# Editing a minibinder against a lipoprotein

The target was a lipoprotein. Its binding site consisted of a short helix and several loops, with a few leucine contacts near the N-terminus.

Target sequence: MKKHLSIGLSAFALAAMLSGCAGTGGTSTSTPPAAATTAPGSVAATSGPASTSSPAAAATDLKVADSSAGRIVVDGKGMSVYFYTKDVRDSGTSTCTGGCLEAWPPVLAAADTPTAEGVTGTVGTLATPEGRKQLTINGMPVYYYAKDLAAGDIRGQGVGGVWYLVAPSGDMITAAAGY

The binder was a 70-residue miniprotein with three helices.

Starting sequence: SKERAERFKRELKRIHRIVRERAKAPELTDDSFEQFWEAVGFGDDEESMRDTLRIFLKYQRKYILKILLQ

A model of the two together, with the target as the first chain:
């Protein structure tokens, strides 16, 4: 029984995935023909300064949001970011590795130069071992928490006594550590 | 409860060791499992345990594929 338990566990995980697949779900319903009546209305009369001149600098890597823990730093989509107290400021490395990174994925810069709105701490980057750029604030790397599923989630606050939300200044938010 | 959480941890650690052996992945040490366990944040409610399992399996995915493709 013990040997088959191992095999059964693998088959169970695969069956769950295949069941989802075998659901033959969501057929693309027919695209009823939108009126084939072409209304090519927009002759470039609205082109104005149509330079969607959105250099990468228009994309915001970090911004600030209100939360039940106060004002916090979030990414451009509003997902919370966290410091790890075992990281060393300005070390150029992160100490969350291996399985830690699966629970706390790095927050990566969208472009070579990170951008921030409302963050008064110094935003920078460090190189991950895989050659990507992880965002830093005041020289400390920042991470997501894998159990945060949506913007506004702050489930990582205080986890293990070593993970904390980031204030706009770049300080750790430890106030929830109560008296 | 604590007993359910300890059994859950013990089973994940056992899977971690099996994957290490079968994928020939010496980096999947007992310490790496403890790092994962401490990092993931314990919650003994059903939703939190389900989330922990999902994250664990994502972590193991490349090793499991390595075993299956041998």
């Amino acid at each position: 029984m013990k040997k088959h338990l191992s095999i059964g566990l693998s088959a169970f995980a695969l069956a769950a995935m295949l069941s989802g697949c075998a659901g033959t779900g969501g057929t693309s319903t027919s695209t009823p023909p939108a009126a084939a009546t072409t209304a090519p209305g927009s002759v470039a009369a609205t082109s104005g300064p149509a330079s969607t001149s959105s250099p990468a600098a228009a994309a915001t890597d970090l911004k600030v949001a209100d939360s039940s823990a106060g004002r916090i730093v979030v990414d451009g989509k509003g997902m919370s970011v966290y410091f790890y107290t075992k990281d060393v400021r300005d070390s150029g490395t992160s100490t969350c590795t291996g399985g830690c990174l699966e629970a706390w994925p790095p927050v990566l810069a969208a472009a070579d130069t990170p951008t921030a709105e409302g963050v008064t701490g110094t935003v920078g980057t460090l190189a991950t071992p895989e050659g990507r750029k992880q965002l830093t604030i005041n020289g400390m790397p920042v991470y997501y928490y894998a159990k945060d599923l949506a913007a506004g989630d702050i489930r990582g606050q205080g986890v293990g006594g070593v993970w904390y939300l980031v204030a706009p200044s770049g300080d750790m938010i430890t106030a929830a550590a109560g008296y | 409860s604590k007993e359910r959480a300890e059994r859950f941890k013990r089973e994940l650690k056992r899977i971690h060791r099996i994957v290490r052996e079968r994928a020939k992945a010496p980096e999947l040490t007992d310490d790496s499992f403890e790092q994962f366990w401490e990092a993931v944040g314990f919650g003994d409610d059903e939703e939190s345990m389900r989330d922990t399992l999902r994250i664990f399996l994502k972590y193991q995915r490349k090793y499991i594929l390595k075993i299956l493709l041998q």

All structures and binding effects described here were predicted by computation, and none was measured.

In the starting model, binder residues F36, A39 and V40 of helix 2 rested against target G99, C100 and A103, respectively. Backbone hydrogen bonds linked binder A39 to target W104, binder V40 to target Y145 and K147, and binder G41 to target K147. From the binder's helix 3, D51 and I55 met target K147, while Y59 lay against target G99 and E102.

Each round edited the reference, meaning the best design so far, and was judged against it. Residues below belong to the binder unless identified as the target's.

## Round 1: A39→G + I55→L

The pair A39→G + I55→L ranked lower than the starting design. A39 had rested on target C100, and I55 on target A146 and K147, but the variant could not be placed reliably. Glycine removes a methyl group and tends to loosen helices, while leucine branches differently from isoleucine. Either change could have spoiled the fit.

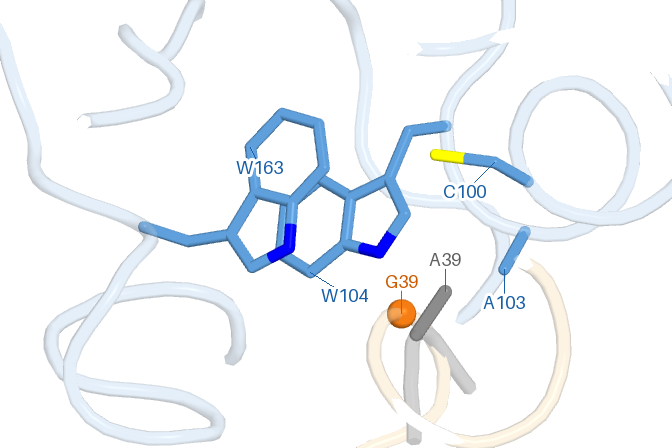
A39→G near target C100, A103, W104 and W163, with the old side chain in gray, the new one in orange and target residues in blue. In every panel, a dashed line is a polar contact in that particular model; the text follows the consensus of the predictions, so the two can differ.

## Round 2: I18→V + A39→M

I18→V + A39→M was predicted to be neutral and was not kept. Position 18, in helix 1, had no consistent target contact with either side chain. M39 preserved the contact with target C100 and the backbone hydrogen bond to target W104, and it also lay against the target's aromatic Y84, W104 and W163. Flexible methionine suits such surroundings, yet the extra contacts brought the pair no net gain.

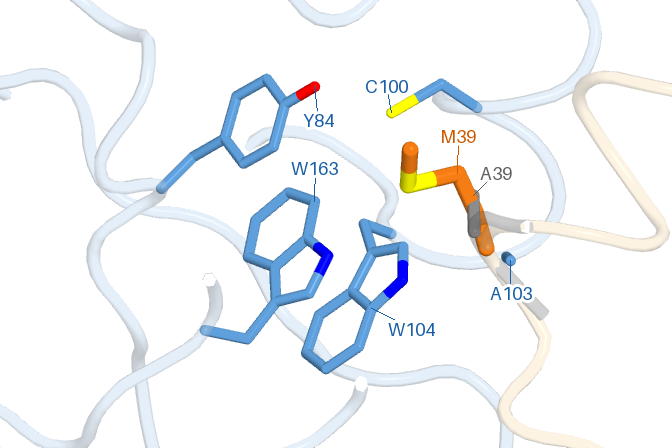
A39→M among target Y84, C100, A103, W104 and W163.

## Round 3: E38→Q + A39→P

Computed binding went down with E38→Q + A39→P, and the binder's position became uncertain. E38 had made no lasting target contact, whereas A39 had hydrogen-bonded to target W104 through the backbone. Proline lacks an amide hydrogen and restricts backbone geometry, making it the likelier cause, although the edits were not separated.

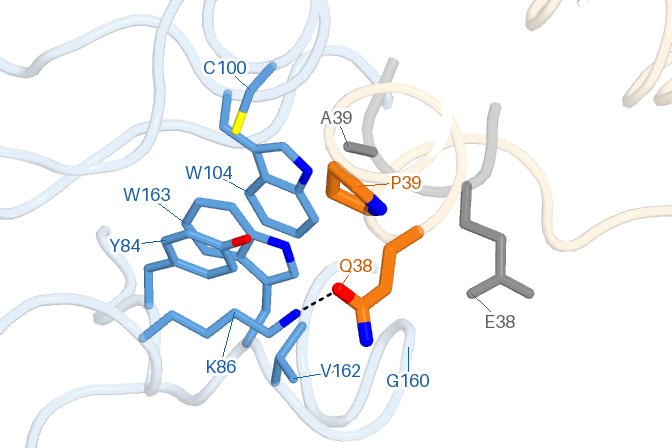
E38→Q + A39→P with target residues including Y84, K86, C100, W104 and W163.

## Round 4: S48→F + D51→R

S48→F + D51→R was predicted to be deleterious. In helix 3, S48 had grazed target K147 and D51 had leaned against it. No dependable arrangement emerged for the variant. Arginine may have been repelled by the lysine's positive charge, or the phenyl ring may have crowded it.

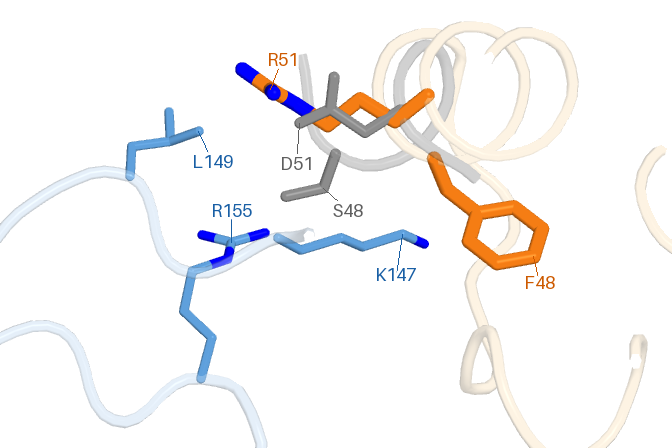
S48→F + D51→R beside target K147, L149 and R155.

## Round 5: V40→Y + Y59→K

The design carrying V40→Y + Y59→K ranked lower. V40 had sat against target A103 while making backbone hydrogen bonds to target Y145 and K147, and Y59 had covered target G99 and E102. The new contacts could not be established. Tyrosine may have been too large at position 40, or lysine a poor substitute for the broad ring at 59, despite the nearby negative charge.

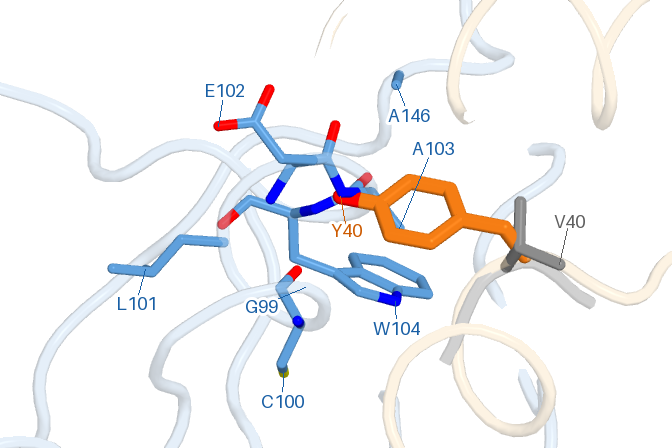
V40→Y, overlaid on the earlier design's pose, with target G99 through W104 and A146.

## Round 6: F36→R + A39→W

With F36→R + A39→W, computed binding fell. The original residues had lain on target G99 and C100, and the variant had no well-defined binding mode. A glycine leaves backbone exposed for a flat ring to cover, a role that charged arginine may have filled poorly. Rigid tryptophan might also have failed to fit where methionine could bend.

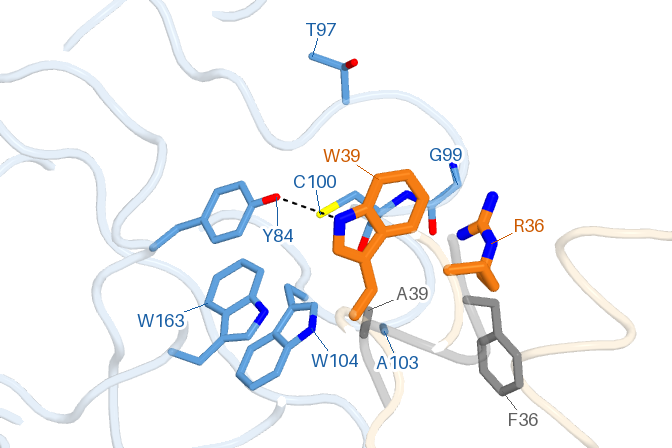
F36→R + A39→W near target Y84, G99, C100, W104 and W163.

## Round 7: D51→E

The single edit D51→E was predicted to be deleterious. Aspartate had contacted target K147, but with glutamate the complex could not be modelled with confidence. The charge was unchanged and the chain only one methylene longer, which suggested that offering this lysine an opposite charge was not sufficient.

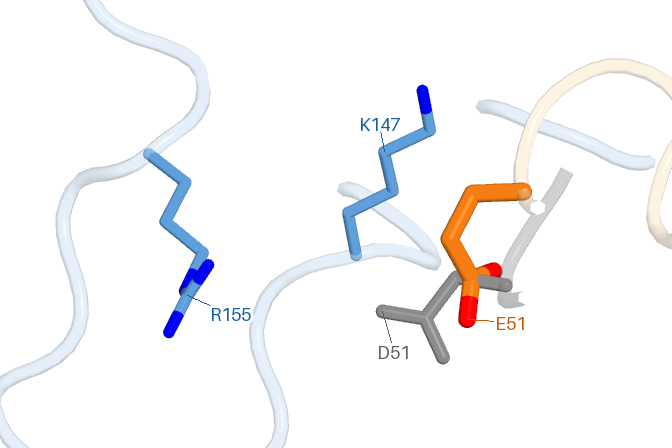
D51→E beside target K147 and R155.

## Round 8: F36→M + G41→Y

F36→M + G41→Y ranked below the reference. F36 had covered target G99, and the loop residue G41 had formed a backbone hydrogen bond to target K147. The variant's placement was unresolved. Glycine permits backbone angles that tyrosine adopts poorly, so loop distortion was plausible, as was a cost from losing the ring at 36.

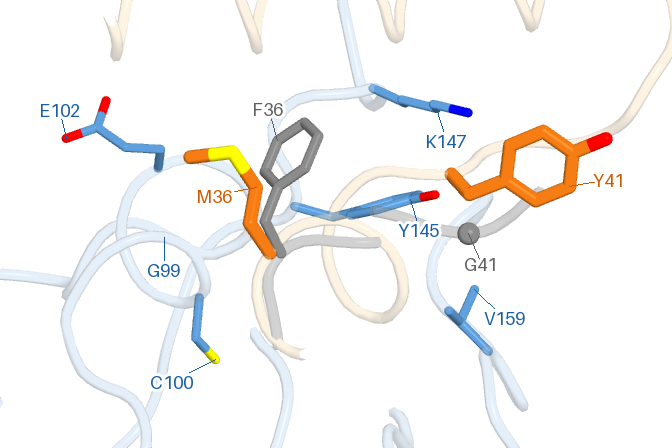
F36→M + G41→Y, overlaid on the earlier design's pose, with target residues including G99, Y145, K147 and V159.

## Round 9: R54→G + I55→V

Computed binding went down after R54→G + I55→V, leaving no trustworthy model of the interface. R54 had lacked a steady partner on the target, but glycine there could have destabilized helix 3. Valine also shortened the side chain that had reached target A146 and K147. The two effects could not be told apart.

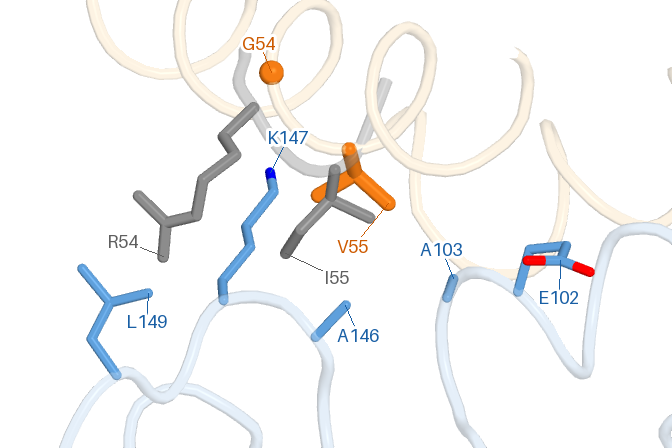
R54→G + I55→V with target E102, A103, A146, K147 and L149.

## Round 10: D51→L

On its own, D51→L ranked lower. The contact with target K147 gave way to an uncertain placement of the whole binder. Leucine removed the charge along with all side-chain hydrogen bonding, so a purely hydrophobic group appeared unsuitable here.

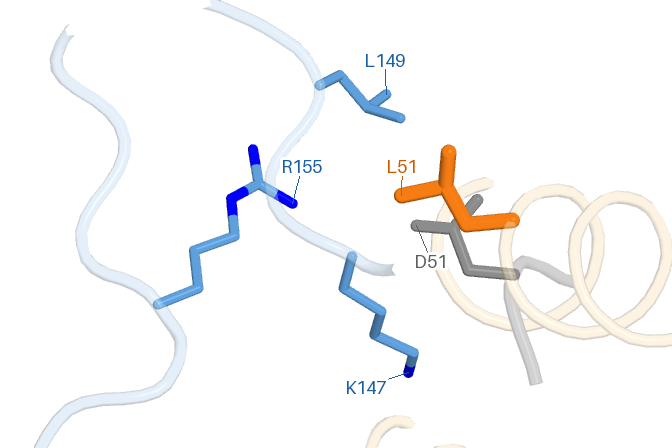
D51→L near target K147, L149 and R155.

## Round 11: F36→S

F36→S was predicted to be deleterious. Small, polar serine replaced the ring that had covered target G99, and the binder no longer had a reliable modelled position. Because this edit came alone, it showed that F36 mattered to the prediction, probably by providing a broad nonpolar surface.

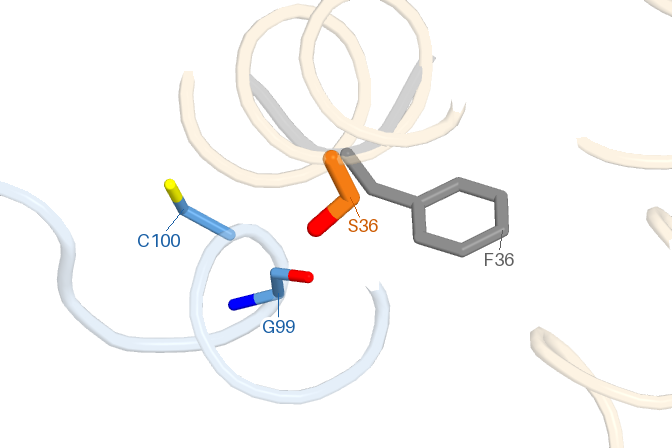
F36→S, overlaid on the earlier design's pose, with target G99 and C100.

## Round 12: D51→Q

With D51→Q, computed binding went up sharply, and the variant replaced the starting design as the reference. Q51 kept the contact with target K147 and also reached target L149. The binder shifted, bringing I55 against target A103.

Glutamate, of similar length, and leucine, also uncharged, had both ranked lower. The position therefore seemed to favor reach, polarity and neutrality together, though the contacts alone did not explain the size of the gain.

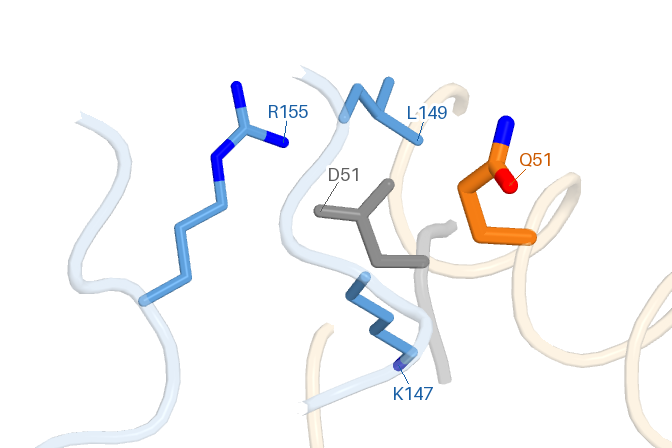
D51→Q beside target K147, L149 and R155.

## Round 13: E47→W + Q60→I

E47→W + Q60→I was predicted to be beneficial, and both helix 3 edits were carried forward. E47 had only brushed target L149, whereas W47 lay against target L149 and R155. An indole ring suits both a leucine's hydrocarbon and an arginine's flat, charged end.

Position 60 had no persistent contact before or after, making W47 the likelier contributor, though it was not tested alone. The binder moved again, giving up a hydrogen bond that S48 had made to target K147 in the reference, as well as the contact of Q51 with target L149.

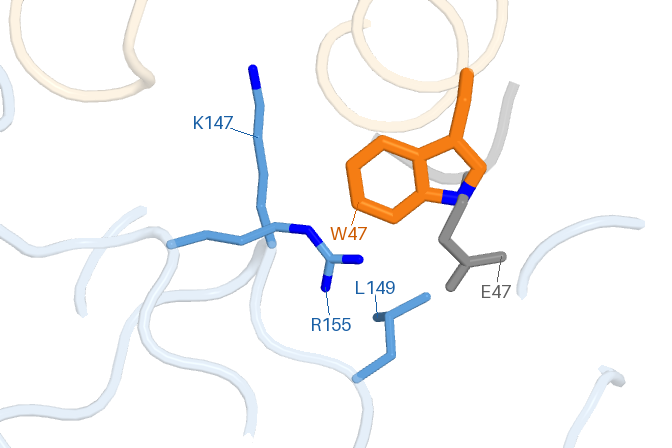
E47→W with target K147, L149 and R155.

## Round 14: S32→A + S48→N

S32→A + S48→N ranked higher and became the reference. Where S48 had scarcely reached target K147, N48 formed a hydrogen bond to it as the binder repositioned. Asparagine's amide oxygen extends farther than serine's hydroxyl and is a good acceptor for lysine. Position 32 made no regular target contact in either form, but alanine may have contributed by stabilizing helix 2.

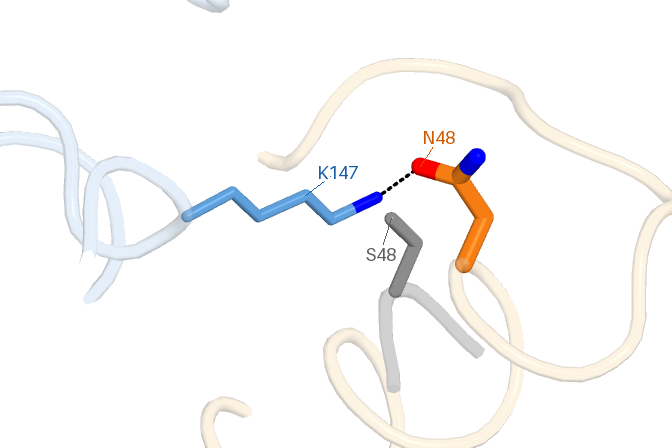
S48→N beside target K147.

## Round 15: L57→M + K58→N

Computed binding was essentially unchanged by L57→M + K58→N, so the reference stayed. The binder shifted, with M57 touching target L14 as leucine had. N58 only skimmed target E102, against which K58 had rested. That lysine contact thus appeared dispensable, unless the two edits offset each other.

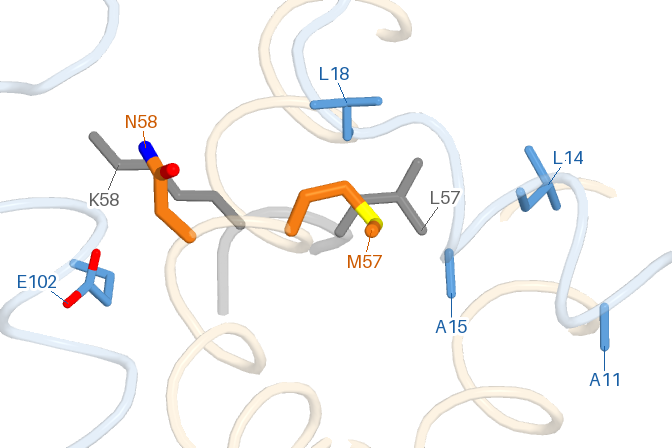
L57→M + K58→N with target A11, L14, A15, L18 and E102.

## Round 16: T52→Y + L65→V

T52→Y + L65→V ranked far lower. T52 had hydrogen-bonded to target K147, but Y52 made only glancing contact, and I55 also lost its contact with that lysine as the binder moved. Position 65 had no stable target contact either way. The simplest inference was that bulky tyrosine disrupted the arrangement around the lysine, although an effect of valine on helix 3 could not be excluded.

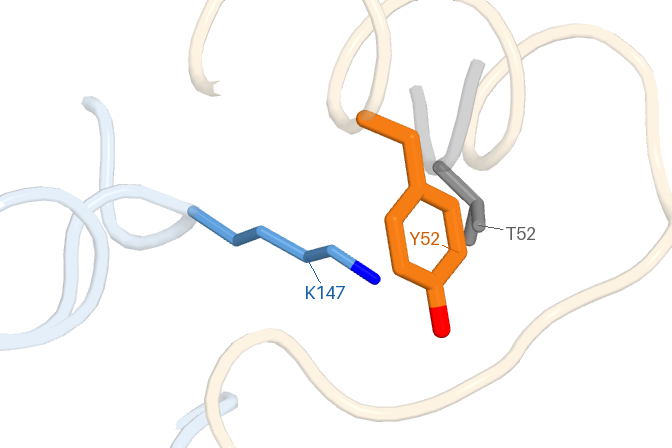
T52→Y beside target K147.

## Round 17: T29→S + Q51→D

T29→S + Q51→D was predicted to be strongly deleterious. Loop position 29 had no sustained target contact before or after. The restored aspartate still touched target K147, but the binder shifted and W47 lost its contacts with target K147 and L149. Although paired with another edit, the reversal agreed with round 12 and suggested that Q51 helped hold its neighbors in place on the target.

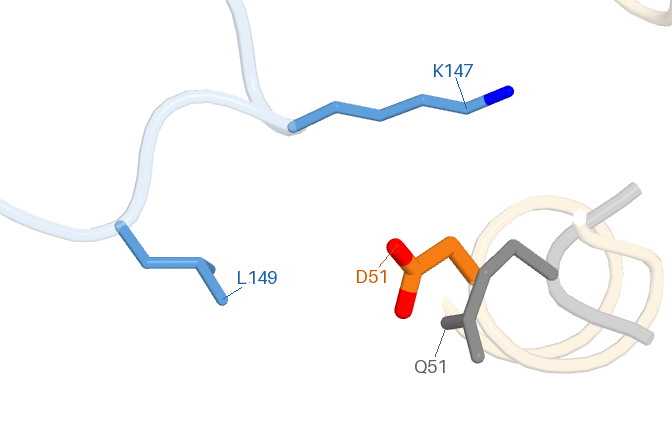
Q51→D near target K147 and L149.

## The final design

The best design was the one from round 14, carrying S32→A + E47→W + S48→N + D51→Q + Q60→I. It ranked far higher than the start, and its interface was predicted with confidence.

Final sequence: SKERAERFKRELKRIHRIVRERAKAPELTDDAFEQFWEAVGFGDDEWNMRQTLRIFLKYIRKYILKILLQ

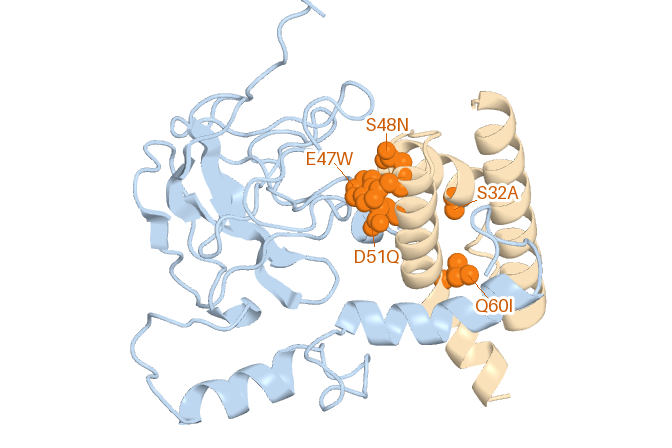
The whole final complex, with the target in pale blue, the binder in pale orange and side chains that differ from the start as orange spheres.

## What this target wants from a binder

The predictions favored a binder that surrounded target K147. V40 and G41 engaged it through backbone hydrogen bonds, N48 and T52 added further hydrogen bonds, and W47, Q51 and I55 lay against it. The clearest preference was for glutamine at 51, over either acidic residue or leucine. Paired edits also supported a large aromatic at 47, facing target L149 and R155, and compact polar side chains at 48 and 52.

Against the target's short helix, the favored designs kept aromatic rings at 36 and 59 over target G99, and branched hydrophobic residues at 40 and 55 against target A103. Position 39 accepted alanine or flexible methionine. Elsewhere, R54 hydrogen-bonded to the backbone of target A146, K58 met target E102, F8 and L53 touched target L5, and L57 touched target L14, but no round isolated the value of these contacts.

The predictions argued against serine at 36 and against an acid or leucine at 51. Less certainly, because the edits came in pairs, they disfavored arginine at 51, bulky rings at 39, 40, 41, 48 and 52, glycine or proline at 39, and glycine at 54.